The target is ferrous iron transport protein A from Candidatus Methanomassiliicoccus intestinalis.

Target sequence: MGDTMLLSMAESGENVEIKRISGKDETRRHLAGMGFIEGQRVTVISELAGGLILEIRGARIAIDRGMANRIVCE

Starting antibody Fv, with VH and VL each numbered sequentially: VH: QVQLQESGPGLVKPSETLSLTCAVSGYSMNPDDFWGWIRQPPGKGLEWIGSIFGLVRTKYNPSLKSRVTISVDTSKNQFSLKLSSVTAADTAVYYCAGGSLDDRTFLNWGQGTLVTVSS VL: QSVLTQPPSVSAAPGQKVTISCSGSSSNIGNNPVSWYQQLPGTAPKRLIYDDDERLSGIPDRFSGSKSGTSATLGITGLQTGDEADYYCGTLDNNKETVFGGGTKLEIK

Co-folded model of the target and the binder:
Amino acid sequence: MGDTMLLSMAESGENVEIKRISGKDETRRHLAGMGFIEGQRVTVISELAGGLILEIRGARIAIDRGMANRIVCE
Amino acid sequence: QVQLQESGPGLVKPSETLSLTCAVSGYSMNPDDFWGWIRQPPGKGLEWIGSIFGLVRTKYNPSLKSRVTISVDTSKNQFSLKLSSVTAADTAVYYCAGGSLDDRTFLNWGQGTLVTVSS
Amino acid sequence: QSVLTQPPSVSAAPGQKVTISCSGSSSNIGNNPVSWYQQLPGTAPKRLIYDDDERLSGIPDRFSGSKSGTSATLGITGLQTGDEADYYCGTLDNNKETVFGGGTKLEIK
Repeated sequence: MGDTMLLSMAESGENVEIKRISGKDETRRHLAGMGFIEGQRVTVISELAGGLILEIRGARIAIDRGMANRIVCE
Repeated sequence: QVQLQESGPGLVKPSETLSLTCAVSGYSMNPDDFWGWIRQPPGKGLEWIGSIFGLVRTKYNPSLKSRVTISVDTSKNQFSLKLSSVTAADTAVYYCAGGSLDDRTFLNWGQGTLVTVSS
Repeated sequence: QSVLTQPPSVSAAPGQKVTISCSGSSSNIGNNPVSWYQQLPGTAPKRLIYDDDERLSGIPDRFSGSKSGTSATLGITGLQTGDEADYYCGTLDNNKETVFGGGTKLEIK
């Protein structure tokens, strides 16, 4: 129960559940369009120099650290 | 209304450990928040020391990382700072602060406490 | 040296306006929301602006924030003697570290 975090804090191999997206409407809609919605599970595959490679809904997606910082998960 | 209050010794000898506690009142600490410590040497700017996210994940200023520990005691609604091996350069006003993971910057600040490192 | 660059001081007369700049990089201001803090003499910092341009409840609309690229700006209009303070920009960077500007002293003359 005490493990709420930003997606950017998750380590390779962690599977986390999206709680919410922070930020302005355009940013939230953009991330929601990529599948980052409340209740969605995401697995961190690896870290890149500027972001993360994730698996979400069976697809692999690269996301920068600034966007990962907008995603609250647990 | 959320209130934060620092406590601890105002004078610490060189090479010893600076130890401060922040008591949080009017609000129960929970995983949606982050808590942290910031210091300000007299007449100078703000320097972030470290934060704890979701009550468990810590991140520290790289220049201080080897000497810093931040911990939480949820049963007392408090969090703490330990800074080891202090020198005169660690003399500063120390603030505790908190915020929401949504906002990612500190909202509520304590009043600050001066800690002097001196023989 | 601070990660975010602010002018050391600005000054203006009562009733005038000032802007305070905050310059950073893509890894901080460019990708992350900026907040602004007021520190009145002898007090703790007080957050005025968050999420680049959102005023905290109770903050007058003569305080405004904006961001373009890797630079953020705090604007203060209708200056009052009580606005004399140090002002800091801050953000959480891409590496989850909090960074502050060096601070700007606002003098009201």

All structures and effects described here come from computational prediction of the interface, not from measurement.

## Design 1: VH Phe53→Val and Gly54→Asp

The starting Fv is the first baseline, the best design so far. Its VH Phe53 rests against target Met9, while VH Gly54 grazes target Gly2, Asp3 and Thr4. The double mutant is predicted to bind far less tightly and is discarded. No reliable pose emerges. A smaller side chain against Met9 and a negative charge near Asp3 could both be costly, but their effects cannot be separated.

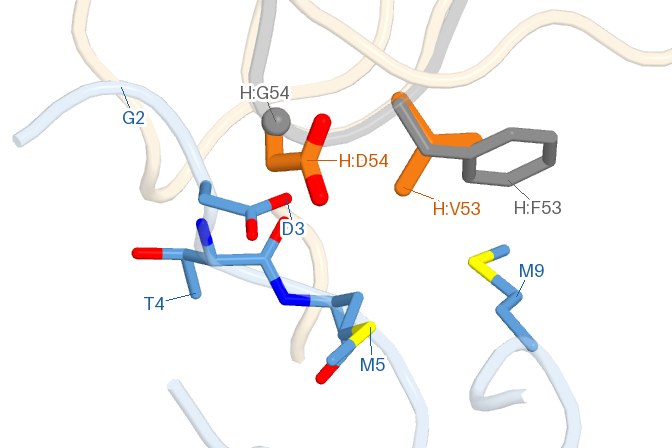
VH Phe53→Val and Gly54→Asp overlaid on the baseline pose, with old side chains gray, new ones orange, and target Gly2, Asp3, Thr4, Met5 and Met9 blue. In every panel, a dashed line is a polar contact in that particular model; a bond that most other predictions lack is treated as absent in the text.

## Design 2: VH Leu101→Asn

VH Leu101, in CDR-H3, sits among target Thr4, Met5, Leu6 and Val72. When it becomes asparagine, binding is expected to weaken sharply, so leucine stays. The complex cannot be modelled with confidence, plausibly because a polar amide is poorly suited to this largely hydrophobic patch.

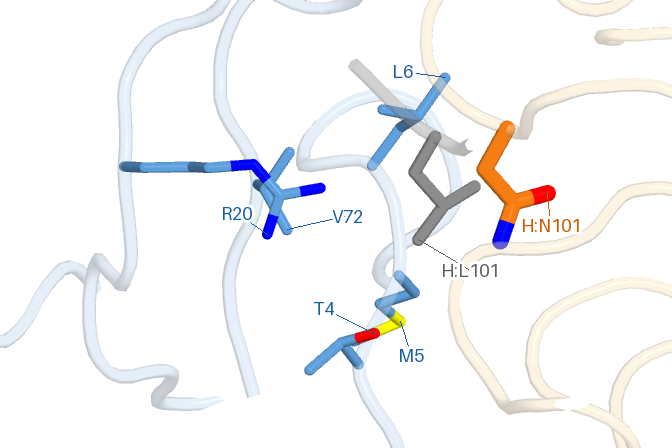
VH Leu101→Asn with target Thr4, Met5, Leu6, Arg20 and Val72.

## Design 3: VH Lys59→Tyr

VH Lys59, in CDR-H2, has no consistent contact with the target. Tyrosine here leaves predicted affinity higher, and this design becomes the baseline. The ring packs against target Met9, while VH Val56 loses its contact with target Asp3. Aromatic rings pair well with methionine, which probably explains the gain.

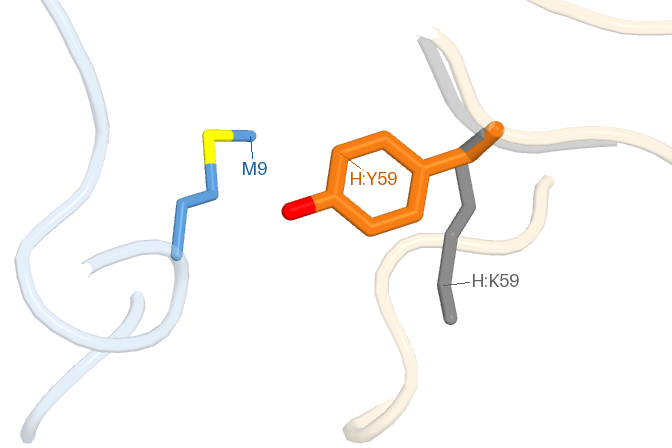
VH Lys59→Tyr with target Met9.

## Design 4: VL Asn94→Asp

VL Asn94, in CDR-L3, lies against target Arg65. For the aspartate mutation, the prediction is essentially unchanged binding, and the baseline stands. Asp94 keeps the packing but forms no salt bridge with Arg65, which may be why the complementary charge adds little.

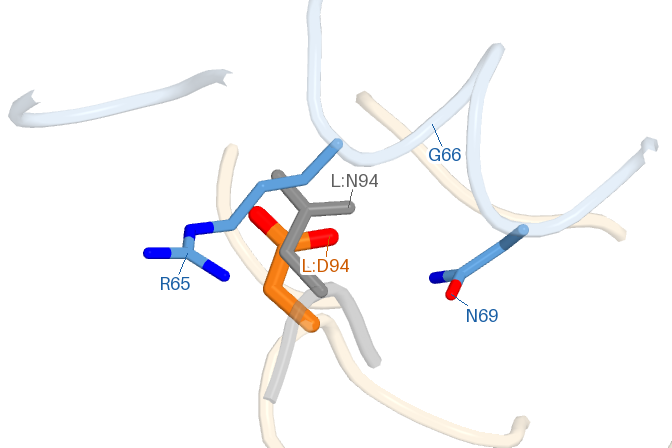
VL Asn94→Asp with target Arg65, Gly66 and Asn69.

## Design 5: VH Leu101→Ile

VH Leu101 still contacts target Thr4, Met5, Leu6 and Val72. If isoleucine is introduced, the computed verdict is no appreciable change, and the mutation is not adopted. Ile101 touches the same residues, and VH Asp32 gains a hydrogen bond to target Thr4. Together with the asparagine result, this suggests that the patch needs a hydrophobic side chain but tolerates different branching.

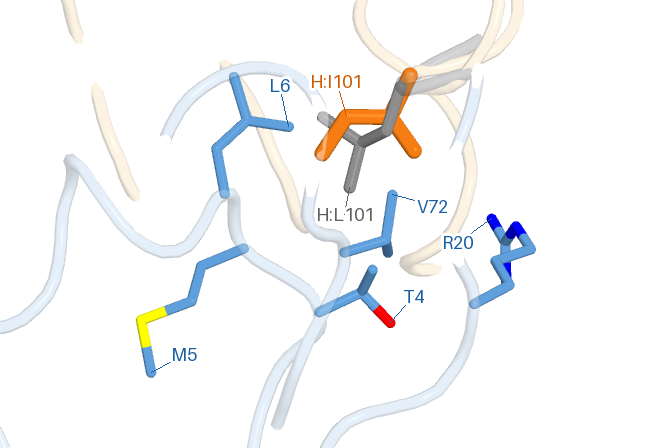
VH Leu101→Ile with target Thr4, Met5, Leu6, Arg20 and Val72.

## Design 6: VH Asp102→Arg

VH Asp102, in CDR-H3, packs against target Arg20, forms a salt bridge with it and makes a backbone hydrogen bond to target Ser22. The arginine variant is predicted to bind much less tightly than the baseline and is rejected. It has no dependable pose, but charge reversal would be expected to turn attraction to Arg20 into repulsion.

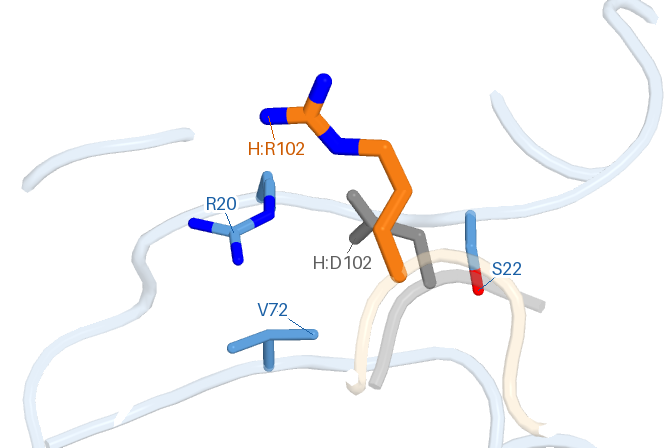
VH Asp102→Arg with target Arg20, Ser22 and Val72.

## Design 7: VH Asp102→Leu and VL Asn95→Ser

VH Asp102, the partner of target Arg20 and Ser22, now changes together with VL Asn95, which only brushes target Arg65. When both mutations are applied, modelled binding weakens greatly, and neither is kept. The pose is again uncertain. Leucine and arginine both remove the salt bridge to Arg20, offering a common explanation, although a contribution from VL Ser95 cannot be excluded.

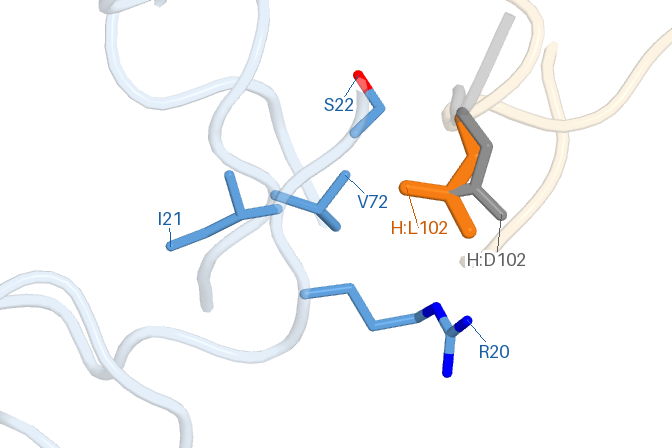
VH Asp102→Leu with target Arg20, Ile21, Ser22 and Val72.

## Design 8: VL Asp93→Glu

VL Asp93, in CDR-L3, makes a backbone hydrogen bond to target Asn69. Glutamate would seem to leave predicted affinity lower, so aspartate remains. Glu93 has no stable contact with the target. Backbone hydrogen bonds between VL Asp51 and target Lys24 and between VL Lys96 and target Ser8 disappear, as does the packing of VL Asn94 against target Arg65.

New contacts from VL Asn95 to target Ser8 and Arg65, and from VH Val56 to target Asp3, apparently do not compensate. Since the charge is conserved, the extra methylene probably unsettles the loop.

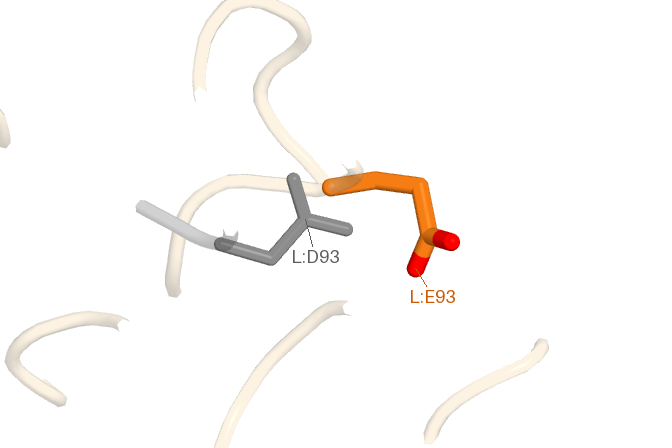
VL Asp93→Glu, with no target residue near enough to be drawn.

## Design 9: VH Arg104→Lys

VH Arg104, in CDR-H3, packs against target Leu6 and Asn69 and hydrogen-bonds to target Ser22 and the Asn69 backbone. It also lies near the positive charge of target Arg70. For the lysine mutation, the prediction is improved binding, making this the new baseline. Lys104 retains the packing and the Ser22 bond, but loses both the backbone bond and the close approach to Arg70. Reduced repulsion may outweigh the lost bond.

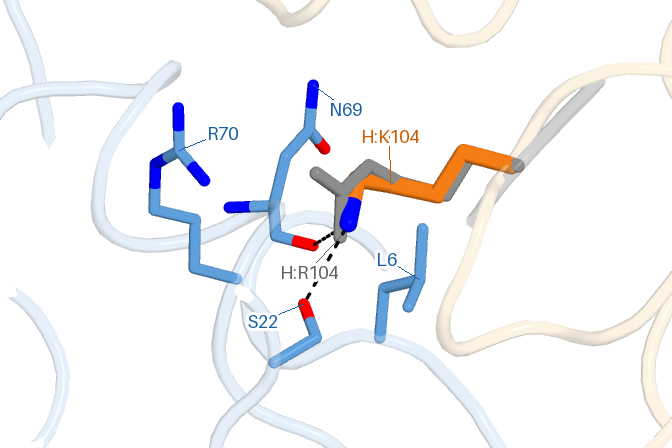
VH Arg104→Lys with target Leu6, Ser22, Asn69 and Arg70.

## Design 10: VL Asn94→Asp

With VH Lys104 in place, VL Asn94 still rests against target Arg65. If aspartate is introduced in this background, binding is predicted to stay about the same, and asparagine is retained. As before, Asp94 packs against Arg65 without forming a salt bridge, suggesting that a nearby opposite charge is not enough by itself.

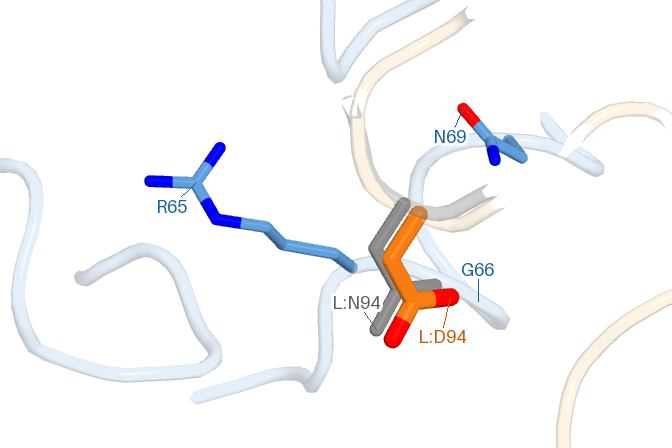
VL Asn94→Asp with target Arg65, Gly66 and Asn69.

## Design 11: VL Lys96→Phe

VL Lys96, in CDR-L3, touches target Ser8 and Met9 and hydrogen-bonds to the Ser8 backbone. The phenylalanine variant is predicted to bind more tightly than the baseline and replaces it. Phe96 gives up the hydrogen bond but reaches target Leu6 as well as Ser8 and Met9. An aromatic ring probably suits this mostly nonpolar surface better than a charged amine does.

Elsewhere, VH Leu101 loses contact with target Leu6, and VH Asp102 and Lys104 lose their hydrogen bonds to target Ser22. Lys104 also comes close to target Arg70, so any earlier relief of repulsion may not persist.

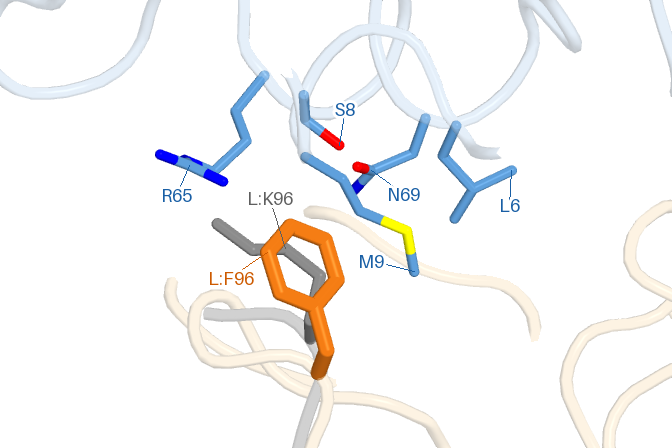
VL Lys96→Phe with target Leu6, Ser8, Met9, Arg65 and Asn69.

## Design 12: VL Asn31→Gln

VL Asn31, in CDR-L1, sits against target Gly66. When it is lengthened to glutamine, binding is expected to remain much as it was, and the baseline is kept. Gln31 only skims target Gly50, Arg65 and Gly66, while VH Lys104 recovers its hydrogen bond to target Ser22. These small changes may offset each other.

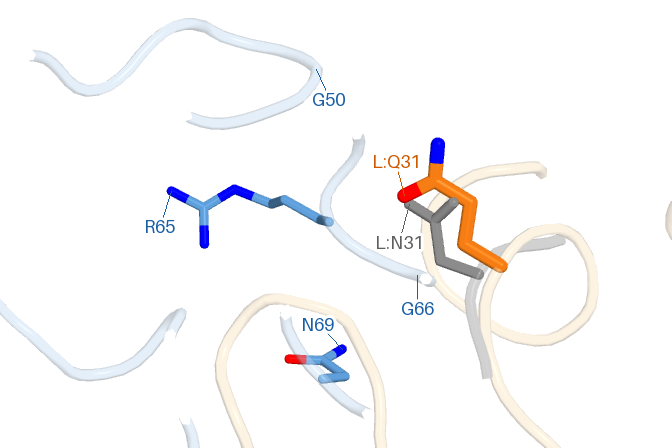
VL Asn31→Gln with target Gly50, Arg65, Gly66 and Asn69.

## Design 13: VH Leu101→Ile and VL Pro33→Gly

VH Leu101 now contacts target Thr4, Met5 and Val72, and VL Pro33, in CDR-L1, just reaches target Arg70. Together, the mutations leave predicted affinity higher, and both enter the baseline. Ile101 restores the contact with target Leu6, whereas Gly33 makes no lasting contact. VH Asp32 gains a hydrogen bond to target Thr4, and VL Asn32 packs against target Asn69.

Glycine may let CDR-L1 settle closer, or isoleucine may help now that there is a Leu6 contact to recover. Isoleucine alone is neutral only in an earlier background, and glycine is untested alone, so neither can be given the credit.

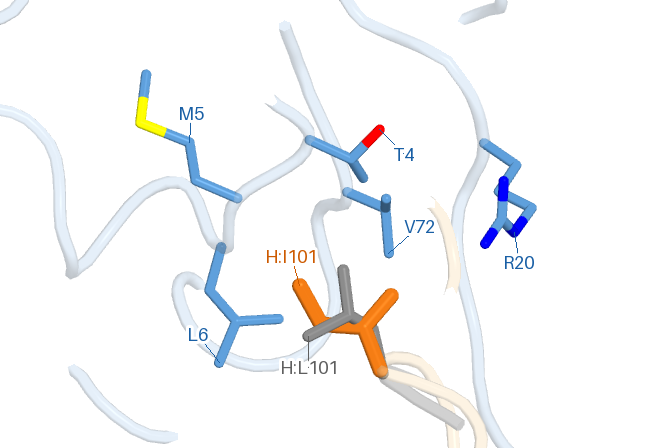
VH Leu101→Ile with target Thr4, Met5, Leu6, Arg20 and Val72.

## Design 14: VL Asp51→Gln

VL Asp51, in CDR-L2, forms salt bridges with target Lys24 and Arg70 and a backbone hydrogen bond to Lys24. For the glutamine mutation, the prediction is weaker binding, so it is set aside. Gln51 holds no steady contact, and VL Asp53 and Glu54 also lose their salt bridges to Lys24. Asp51 thus appears to anchor the whole acidic loop, a role that seems to outweigh the accompanying separation of VH Lys104 from target Arg70.

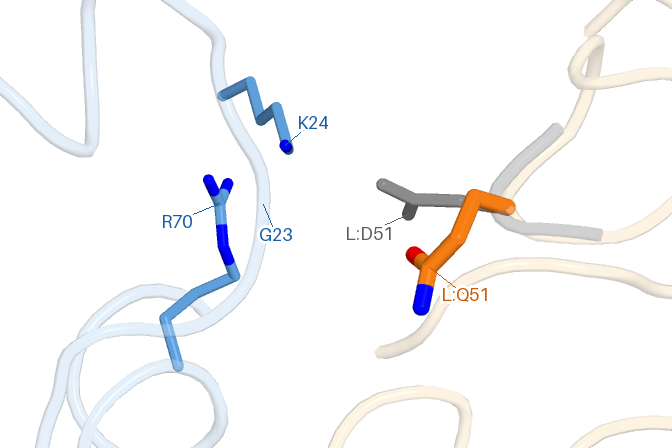
VL Asp51→Gln with target Gly23, Lys24 and Arg70.

## Design 15: VH Gly54→Leu

VH Gly54, in CDR-H2, lightly touches target Gly2, Asp3 and Thr4. If leucine is introduced, the computed verdict is severely impaired binding, and glycine stays. Leu54 packs against target Thr4 and Met5, but VH Val56 loses contact with target Asp3, and VH Arg57 loses both its salt bridge to Asp3 and its packing against Met5. The added bulk probably wedges the loop away from the target's N-terminus, an effect that could also apply to aspartate in design 1.

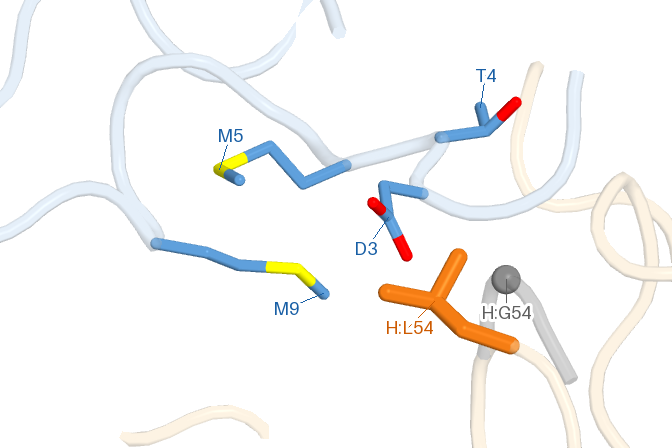
VH Gly54→Leu with target Asp3, Thr4, Met5 and Met9.

## The resulting interface

Design 13 is the best overall, with a confidently modelled interface and far better predicted binding than the starting Fv. It carries VH Lys59→Tyr, Leu101→Ile and Arg104→Lys, together with VL Pro33→Gly and Lys96→Phe.

Final sequence: VH: QVQLQESGPGLVKPSETLSLTCAVSGYSMNPDDFWGWIRQPPGKGLEWIGSIFGLVRTYYNPSLKSRVTISVDTSKNQFSLKLSSVTAADTAVYYCAGGSIDDKTFLNWGQGTLVTVSS VL: QSVLTQPPSVSAAPGQKVTISCSGSSSNIGNNGVSWYQQLPGTAPKRLIYDDDERLSGIPDRFSGSKSGTSATLGITGLQTGDEADYYCGTLDNNFETVFGGGTKLEIK

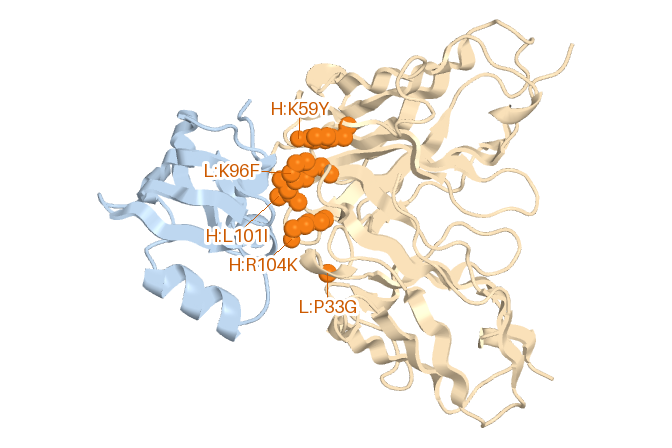
The final complex, with the target pale blue, the binder pale orange and side chains that differ from the start shown as orange spheres.

The predictions favor hydrophobic coverage of target Met5, Leu6, Met9 and Val72, with leucine or isoleucine at VH 101 and an aromatic ring at VL 96, alongside the retained VH Phe53. Tyrosine is favored at VH 59, although its Met9 contact is not evident in the final model. Lysine is preferred to arginine at VH 104, near target Arg70, while VL Gly33 is supported only in combination with VH Ile101.

The target's basic residues call for acidic partners: VH Asp102 for target Arg20, and VL Asp51 for target Lys24 and Arg70, with VL Asp53 and Glu54 also engaging Lys24. Salt bridges from VH Asp32 to target Lys19 and Arg20, and from VH Arg57 to target Asp3 and Glu14, appear in both the first and final models but are not tested directly. The predictions argue against a polar residue at VH 101, loss of the acid at VH 102 or VL 51, a longer side chain at VL 93, and bulk in place of VH Gly54.